The target was a phage ABA sandwich domain-containing protein.

Target sequence: MNDQQLLELAAKAASMDPPFDKNGVFSAWVGTVEHGHWWDPLNDDGDALRLAVQLDLLIYSYSAEQKCVAKWFAEGFVVEYWHWNQSQGQGAAMRRAIVRAAAEIGKATP

Starting antibody Fv, numbered sequentially along each chain: VH: QVQLQESGPGLVKPSETLSLTCTVSGFSIYIYFWHWVRQAPGKGLEWLGIIDDRKLLLYNTPFTSRLTISVDTSKNQFSLKLSSVTAADTAVYYCARDEEGYFGHWGQGTLVTVSS VL: EIVLTQSPDFQSVTPKEKVTITCRASQSVFNYLHWYQQKPDQSPKLLIKHTSELESGIPSRFSGSGSGTDFTLTINSLEAEDAATYYCQQGYTSPYTFGQGTKLEIK

Folding the sequences together gives this model.
Amino acid sequence: MNDQQLLELAAKAASMDPPFDKNGVFSAWVGTVEHGHWWDPLNDDGDALRLAVQLDLLIYSYSAEQKCVAKWFAEGFVVEYWHWNQSQGQGAAMRRAIVRAAAEIGKATP
Amino acid sequence: QVQLQESGPGLVKPSETLSLTCTVSGFSIYIYFWHWVRQAPGKGLEWLGIIDDRKLLLYNTPFTSRLTISVDTSKNQFSLKLSSVTAADTAVYYCARDEEGYFGHWGQGTLVTVSS
Amino acid sequence: EIVLTQSPDFQSVTPKEKVTITCRASQSVFNYLHWYQQKPDQSPKLLIKHTSELESGIPSRFSGSGSGTDFTLTINSLEAEDAATYYCQQGYTSPYTFGQGTKLEIK
């Protein structure tokens, strides 16, 4: 499974239109025509936060242990790790945990 | 240096509650995630649940109505209670430390037999 | 939940031969796939973490490979002490799950 597939499942969990068209191009616009962006919670803090809020995710940050958790009630959890010498830090790990949790919820959505 | 040790009764009657404690030495239970795993005689490994000292607690789906996992930081211990046991709950019970989704440290295991 | 299916269930092998054990996941686990060795009356022992990272103290004859859904544990020159049951385990998402195990015996 790749990131496009994760985002498609996450969008499903959020009852959103598919985030990519038949050519793999971004297709889910959020905001007004003049003041919006393509939906991308892996790379946008706001999209990730709104996704987590909509799905009632529990988010845990363990910065000393370089890990974070996204948990959906008593049903499941995922864990992401990050390392100080990586170009992407704790924020990217948290966004990815949120998207992975949303994707698991999306897999269970009819 | 880090050691985990399971303790508790080895024989439990049907319909009663199985109760085990994992004592951690050489390391603070406040850090890492802690798990219970069991293995019925001659069978494979079955994950029961995860706990830490903060907010993470989850049970494997078949056990959600019968399983309680708890932590006592002052004693550096975490515990398992499984209610309404049957012969199907006869197994070796392991406690384990999670690092990055894998189990690098295990207790030696304790056999619990459910029998009249 | 993610089902891990190991193959074979059982294998009788001659010392110094190469042994290959496979683990197939019902869904992608990326590289969050780990391998354990368990000898009779002992706790499982971690061999390989994150698909291919050898745990400290484990002999270099053990190696792991694969990605996504298809994973392999290899023992390049089997020793008598390697007679054991081997398990794969995914740590990608809850519930964490194990394969059914592969028992190796020495001929």

All structures and outcomes described here were computed, and none was measured in an experiment.

The first candidate, heavy F33D with light S28Y, was predicted to impair binding severely. Heavy F33, in CDR-H1, had rested against target Y62, K67, V69 and V79, and light S28, in CDR-L1, against target M1. The variant could not be placed reliably. A carboxylate probably suits that largely nonpolar patch poorly, though the light mutation may have contributed. The starting design remained the reference.

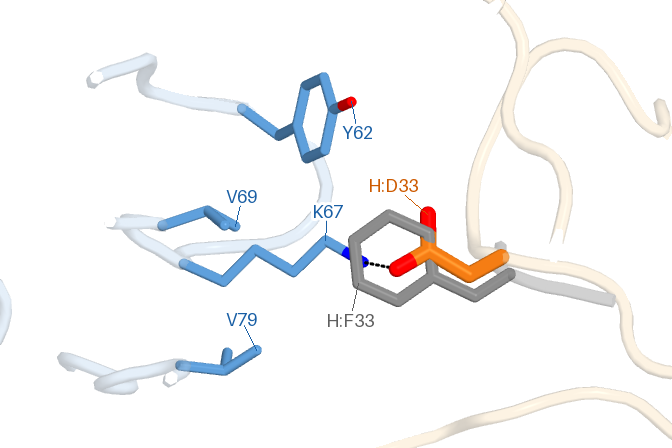
Heavy F33D near target Y62, K67, V69 and V79, with the old side chain gray, the new one orange and target residues blue. Dashes in these pictures mark polar contacts in a single prediction; the discussion ignores those that don't recur across predictions.

Light Y92W and T93Y, neighbours in CDR-L3, greatly impaired predicted binding. Light Y92 had lain against target R100, hydrogen bonding to it through both backbone and side chain, while light T93 bonded to the target F77 backbone and touched target E104. No dependable pose emerged, so crowding by the two larger side chains was only a plausible explanation.

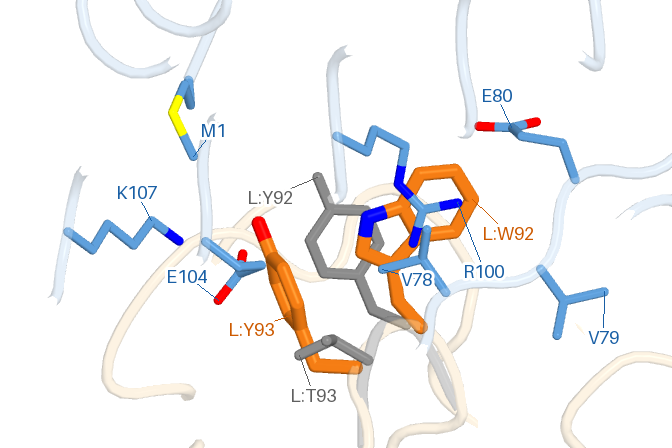
Light Y92W and T93Y, overlaid on the reference pose, near target V78, R100 and E104.

Combining light F30D with light Y92D was predicted to impair binding. It removed two aromatic rings, one in CDR-L1 that covered target M1 and one in CDR-L3 that lay on target R100. An aspartate might seem a natural partner for that arginine, but the modelled complex was too uncertain to show where either new carboxylate went.

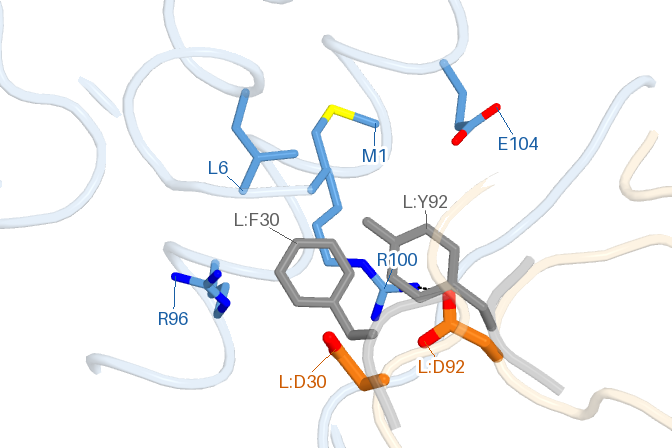
Light F30D and Y92D with target M1, R96, R100 and E104.

Heavy I31G with light Y96W also impaired computed binding. In the reference, heavy I31 in CDR-H1 touched target E65, and light Y96 in CDR-L3 was one of several side chains surrounding target F77. Tryptophan may have been too bulky for that shared space, but without a trustworthy pose neither mutation could be singled out.

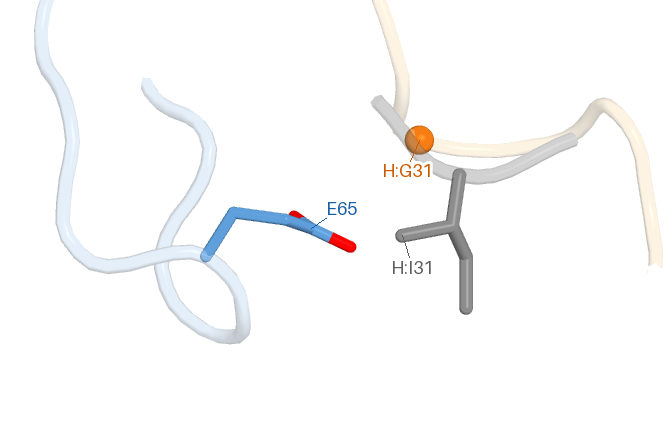
Heavy I31G beside target E65.

On its own, light Y92D was predicted to impair binding sharply. The variant had no well-defined placement, but this time the loss belonged to one mutation, suggesting that the tyrosine's broad face and hydrogen bond served target R100 better than a short acid could. It also fared worse than the earlier pair, hinting that light F30D had softened the damage.

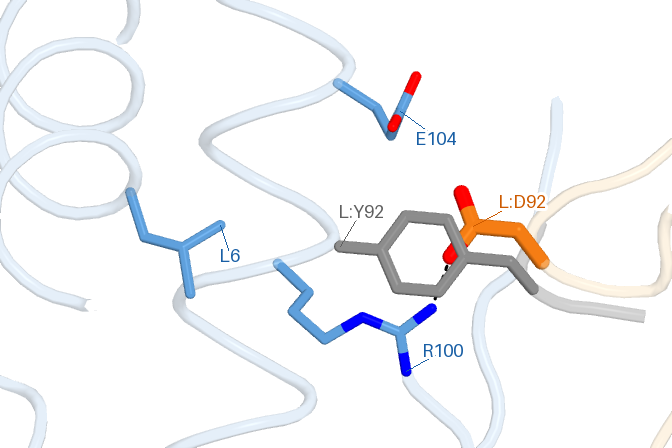
Light Y92D with target L6, R100 and E104.

Heavy I31G with light Q27W was predicted to improve binding. Heavy G31 gave up the contact with target E65 and made a backbone hydrogen bond to target K67, perhaps helped by glycine's conformational freedom. Light W27, in CDR-L1, lost the glutamine's hydrogen bond to target K107 but still lay against it, as an indole can along a lysine's aliphatic stem. Two other hydrogen bonds disappeared, from heavy Y32 to target E65 and from light T93 to target F77. Credit could not be divided, and both mutations entered the new reference.

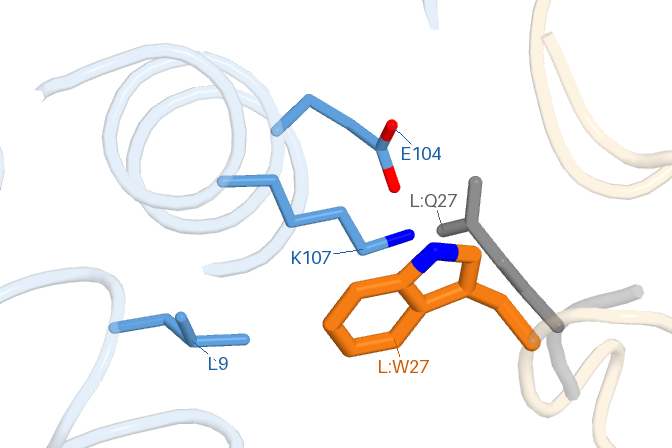
Light Q27W near target L9, E104 and K107.

The reversion light W27Q, together with light S52D, impaired predicted binding. Glutamine recovered its hydrogen bond to target K107, while light position 52, in CDR-L2, made no persistent contact as either serine or aspartate. This suggested that the tryptophan's surface was worth more than the bond, although an indirect effect of the added charge remained possible.

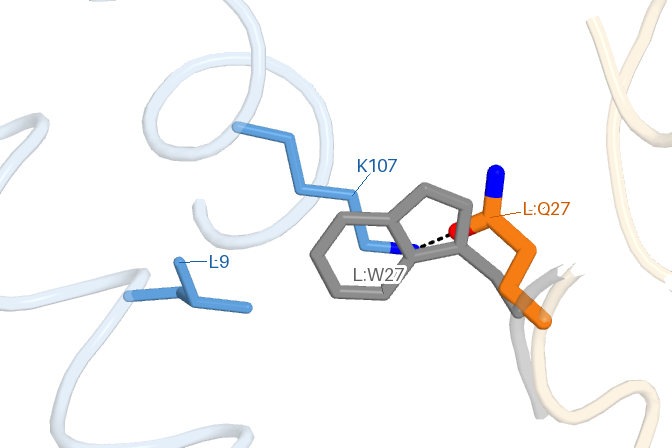
Light W27Q beside target L9 and K107.

Light Y32N left predicted binding essentially unchanged. This CDR-L1 tyrosine had hydrogen bonded to target E80 and leaned on target Y81, whereas asparagine held no lasting contact. The backbone bond from heavy G101 to target Y81 went too. The contacts did not explain why these losses cost so little, and the reference kept its tyrosine.

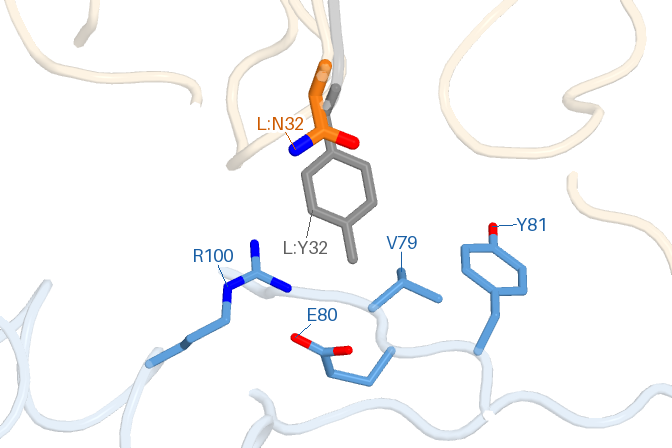
Light Y32N near target V79, E80, Y81 and R100.

A large impairment in predicted binding followed heavy E100D with light T93A. Heavy E100, in CDR-H3, had contacted target Y81, and light T93 had met target E104 on a helix. Both mutations shortened a packing side chain, which may have loosened the fit in two places, but the variant's pose was too doubtful to confirm this.

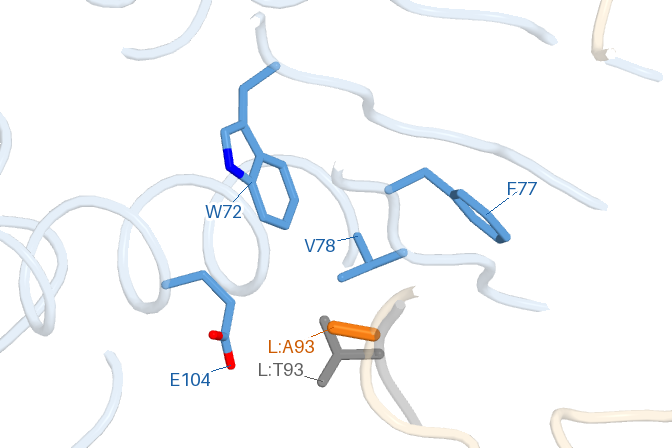
Light T93A among target W72, F77, V78 and E104.

Light Y32D and Y92R together were predicted to impair binding. Light D32 lost the tyrosine's contacts with target E80 and Y81. Light R92 kept the backbone bond and packing with target R100, but brought two positive charges close together, a likely penalty. Heavy W47 also parted from target F77, and heavy G101 lost its bond to target Y81.

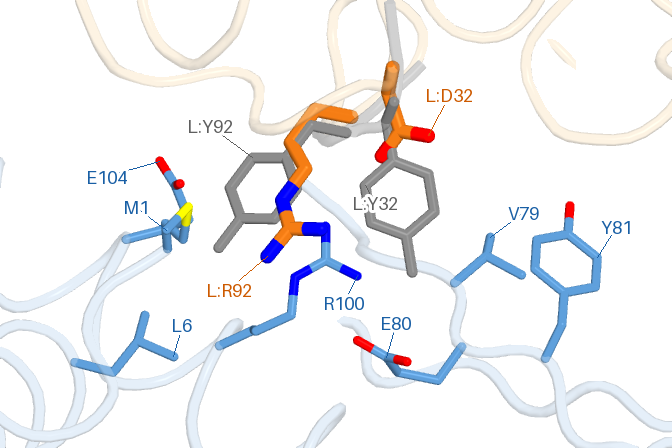
Light Y32D and Y92R with target E80, Y81, R100 and E104.

The candidate carrying heavy L58N and light S94T impaired modelled binding. Heavy L58, in CDR-H2, had spanned target A74 through F77; asparagine kept the F77 contact and bonded to the target E75 backbone. In CDR-L3, light T94 retained a side-chain bond to the target F77 backbone but lost the bond between the two main chains, possibly because its branched side chain shifted the loop. Packing also rearranged elsewhere, with heavy F33 trading target Y62 for F77, so the cause was hard to localize.

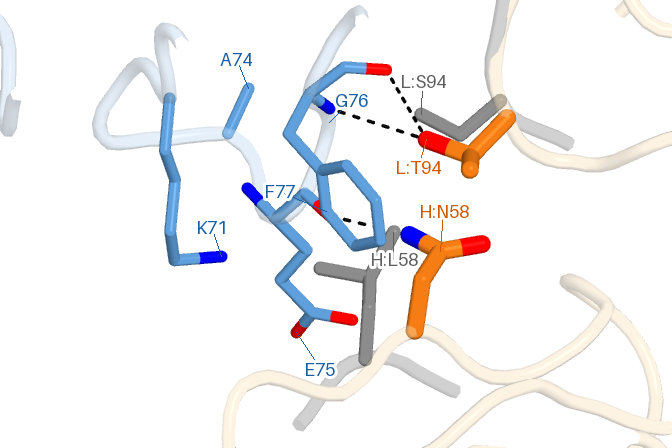
Heavy L58N and light S94T along target A74, E75, G76 and F77.

Heavy F33L paired with light S94R was predicted to impair binding severely, and no reliable complex was obtained. Leucine preserved hydrophobicity but lacked the flat ring that had covered target Y62, K67, V69 and V79. Arginine replaced a small serine held against the target F77 backbone, where there was probably little room. Either change could have been responsible.

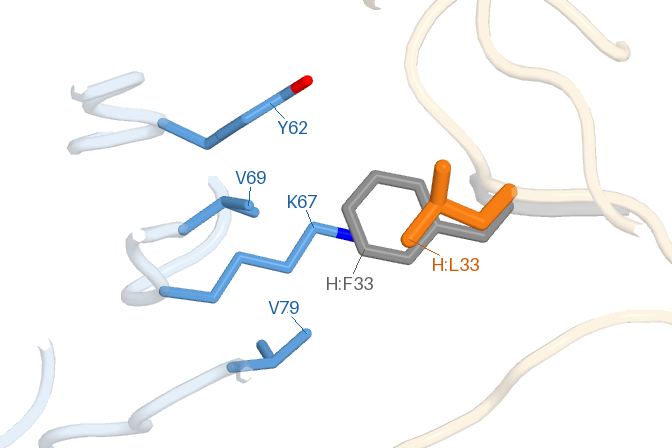
Heavy F33L, overlaid on the reference pose, with target Y62, K67, V69 and V79.

Light F30D alone was predicted to improve binding. Where phenylalanine had simply rested on target M1, aspartate hydrogen bonded to its backbone, and light S28 gained a bond to that backbone as well. The start of the target chain apparently suited a polar partner, consistent with the hint from the earlier pairing with light Y92D. The mutation joined the reference.

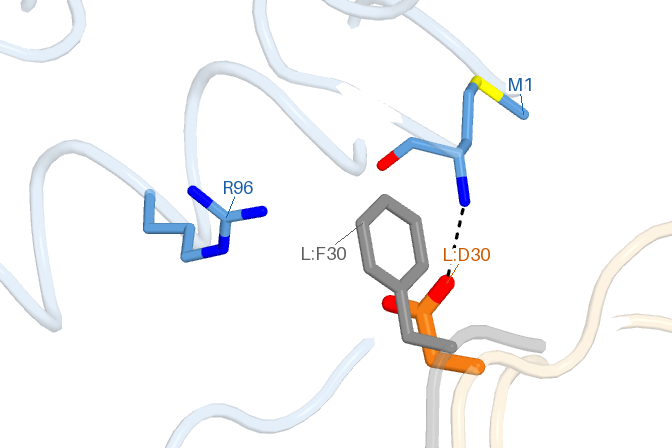
Light F30D near target M1 and R96.

With heavy E100V and light T93K, computed binding was greatly impaired. The original residues had touched target Y81 and E104, respectively, and their replacements could not be located with confidence. Lysine might in principle have paired with target E104, but that helix also carries R100 and K107, so repulsion or crowding was conceivable. The shorter, branched valine may equally have fitted poorly against target Y81.

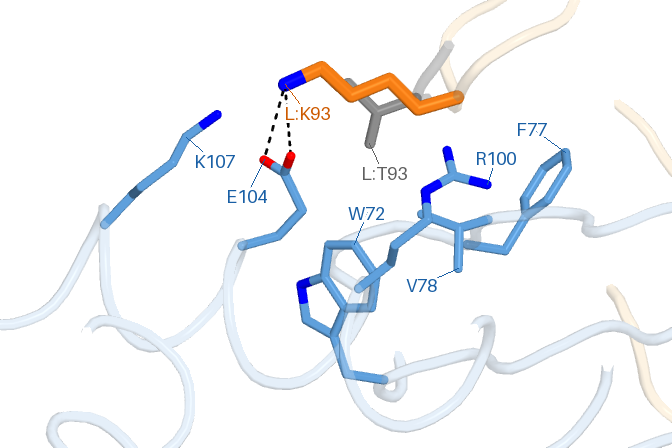
Light T93K among target F77, R100, E104 and K107.

Heavy I50V with light S94R was predicted to impair binding markedly. Both positions had contacted target F77, the isoleucine from CDR-H2, and the variant yielded no credible pose. This second large loss involving light S94R cast suspicion on the arginine, although it had a partner mutation each time and trimming the isoleucine could also have mattered.

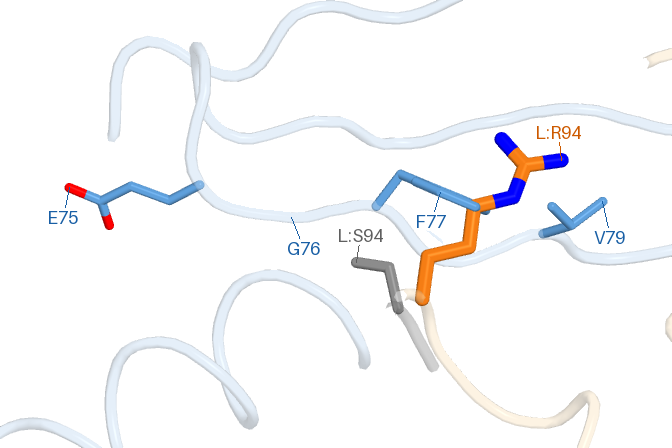
Light S94R, overlaid on the reference pose, beside target E75, G76, F77 and V79.

Heavy Y30S with heavy L58S improved predicted binding. Heavy position 30, in CDR-H1, had no stable contact before or after. Heavy S58 stayed against target F77 and hydrogen bonded to both the backbone and side chain of target E75. That glutamate also gained a backbone bond from heavy Y59 and a contact with framework residue heavy T64, while heavy L56 settled onto target F77. The small serine plausibly let the target loop approach more closely, though it was not tested alone. Both mutations were carried into the reference.

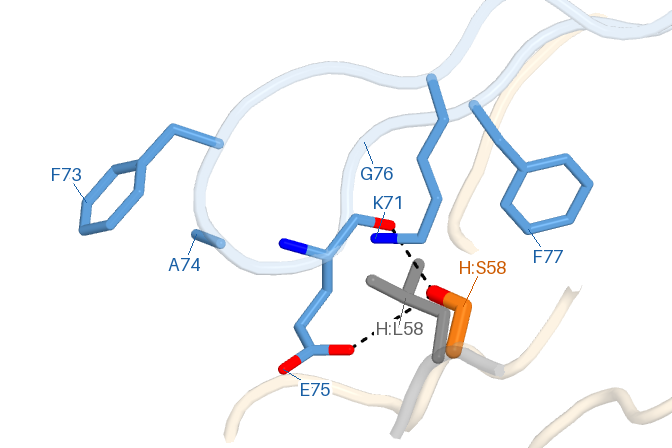
Heavy L58S with target A74, E75, G76 and F77.

Heavy F33L and light Y96D were predicted to impair binding substantially. They removed one ring from the patch around target Y62 and V69 and another from beside target F77, leaving the pose undetermined. Lost aromatic packing, with a charge introduced next to a hydrophobic residue, was a reasonable explanation, but the two contributions could not be separated.

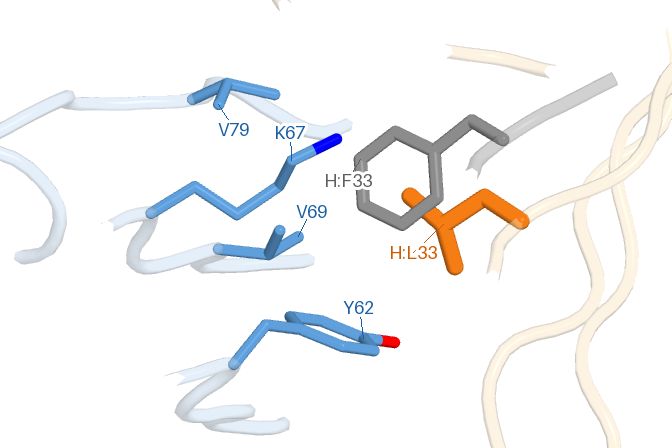
Heavy F33L facing target Y62, K67, V69 and V79.

Heavy K55E with light Y92D strongly impaired predicted binding. Heavy E55, in CDR-H2, touched target Y60 as lysine had. Light D92 kept the backbone bond to target R100 and even formed a salt bridge with it, but lost the tyrosine's packing and sat near the negative charge of target E104. Given the earlier result for light Y92D alone, the salt bridge probably did not repay those costs.

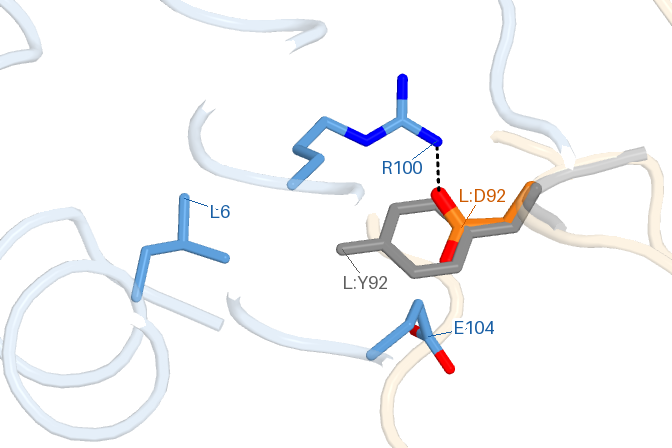
Light Y92D beside target L6, R100 and E104.

The best design overall carried heavy Y30S, I31G and L58S with light Q27W and F30D. It had a confidently modelled interface and was predicted to bind far better than the start.

Its sequence: VH: QVQLQESGPGLVKPSETLSLTCTVSGFSISGYFWHWVRQAPGKGLEWLGIIDDRKLLSYNTPFTSRLTISVDTSKNQFSLKLSSVTAADTAVYYCARDEEGYFGHWGQGTLVTVSS VL: EIVLTQSPDFQSVTPKEKVTITCRASWSVDNYLHWYQQKPDQSPKLLIKHTSELESGIPSRFSGSGSGTDFTLTINSLEAEDAATYYCQQGYTSPYTFGQGTKLEIK

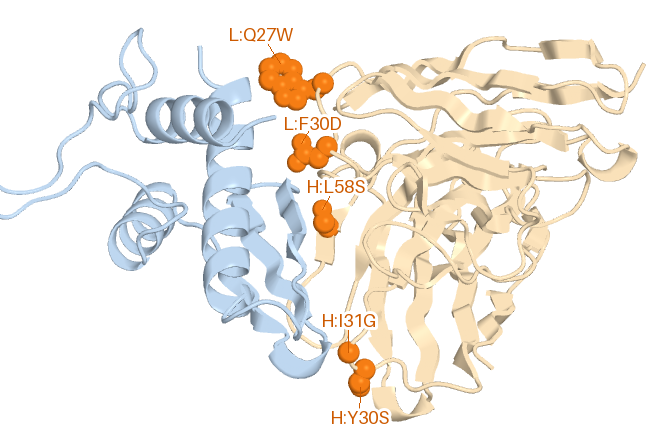
The whole final complex, with the target pale blue, the binder pale orange and side chains that differ from the start as orange spheres.

Taken together, the predictions favored a binder that enclosed target F77 with heavy W47, I50 and L56 and light Y96, while a small serine at light 94 bonded to the backbone of that strand. They favored aromatic faces at heavy F33, over target Y62, K67, V69 and V79, and at light Y92, against target R100, with the clearest evidence for the tyrosine. Heavy E100 on target Y81 and light T93 on target E104 seemed best retained, although they were changed only in pairs.

Around that core, the preferred residues were aspartate at light 30 for the target M1 backbone and, on the evidence of paired mutations, serine at heavy 58 for target E75, glycine at heavy 31 for target K67 and tryptophan at light 27 for target K107. The predictions disfavored candidates that put either charge at light 92, enlarged light 93 or 94, or replaced heavy F33 or light Y96. New polar contacts appeared most useful at the target's loop and chain end, with the central aromatic packing left intact.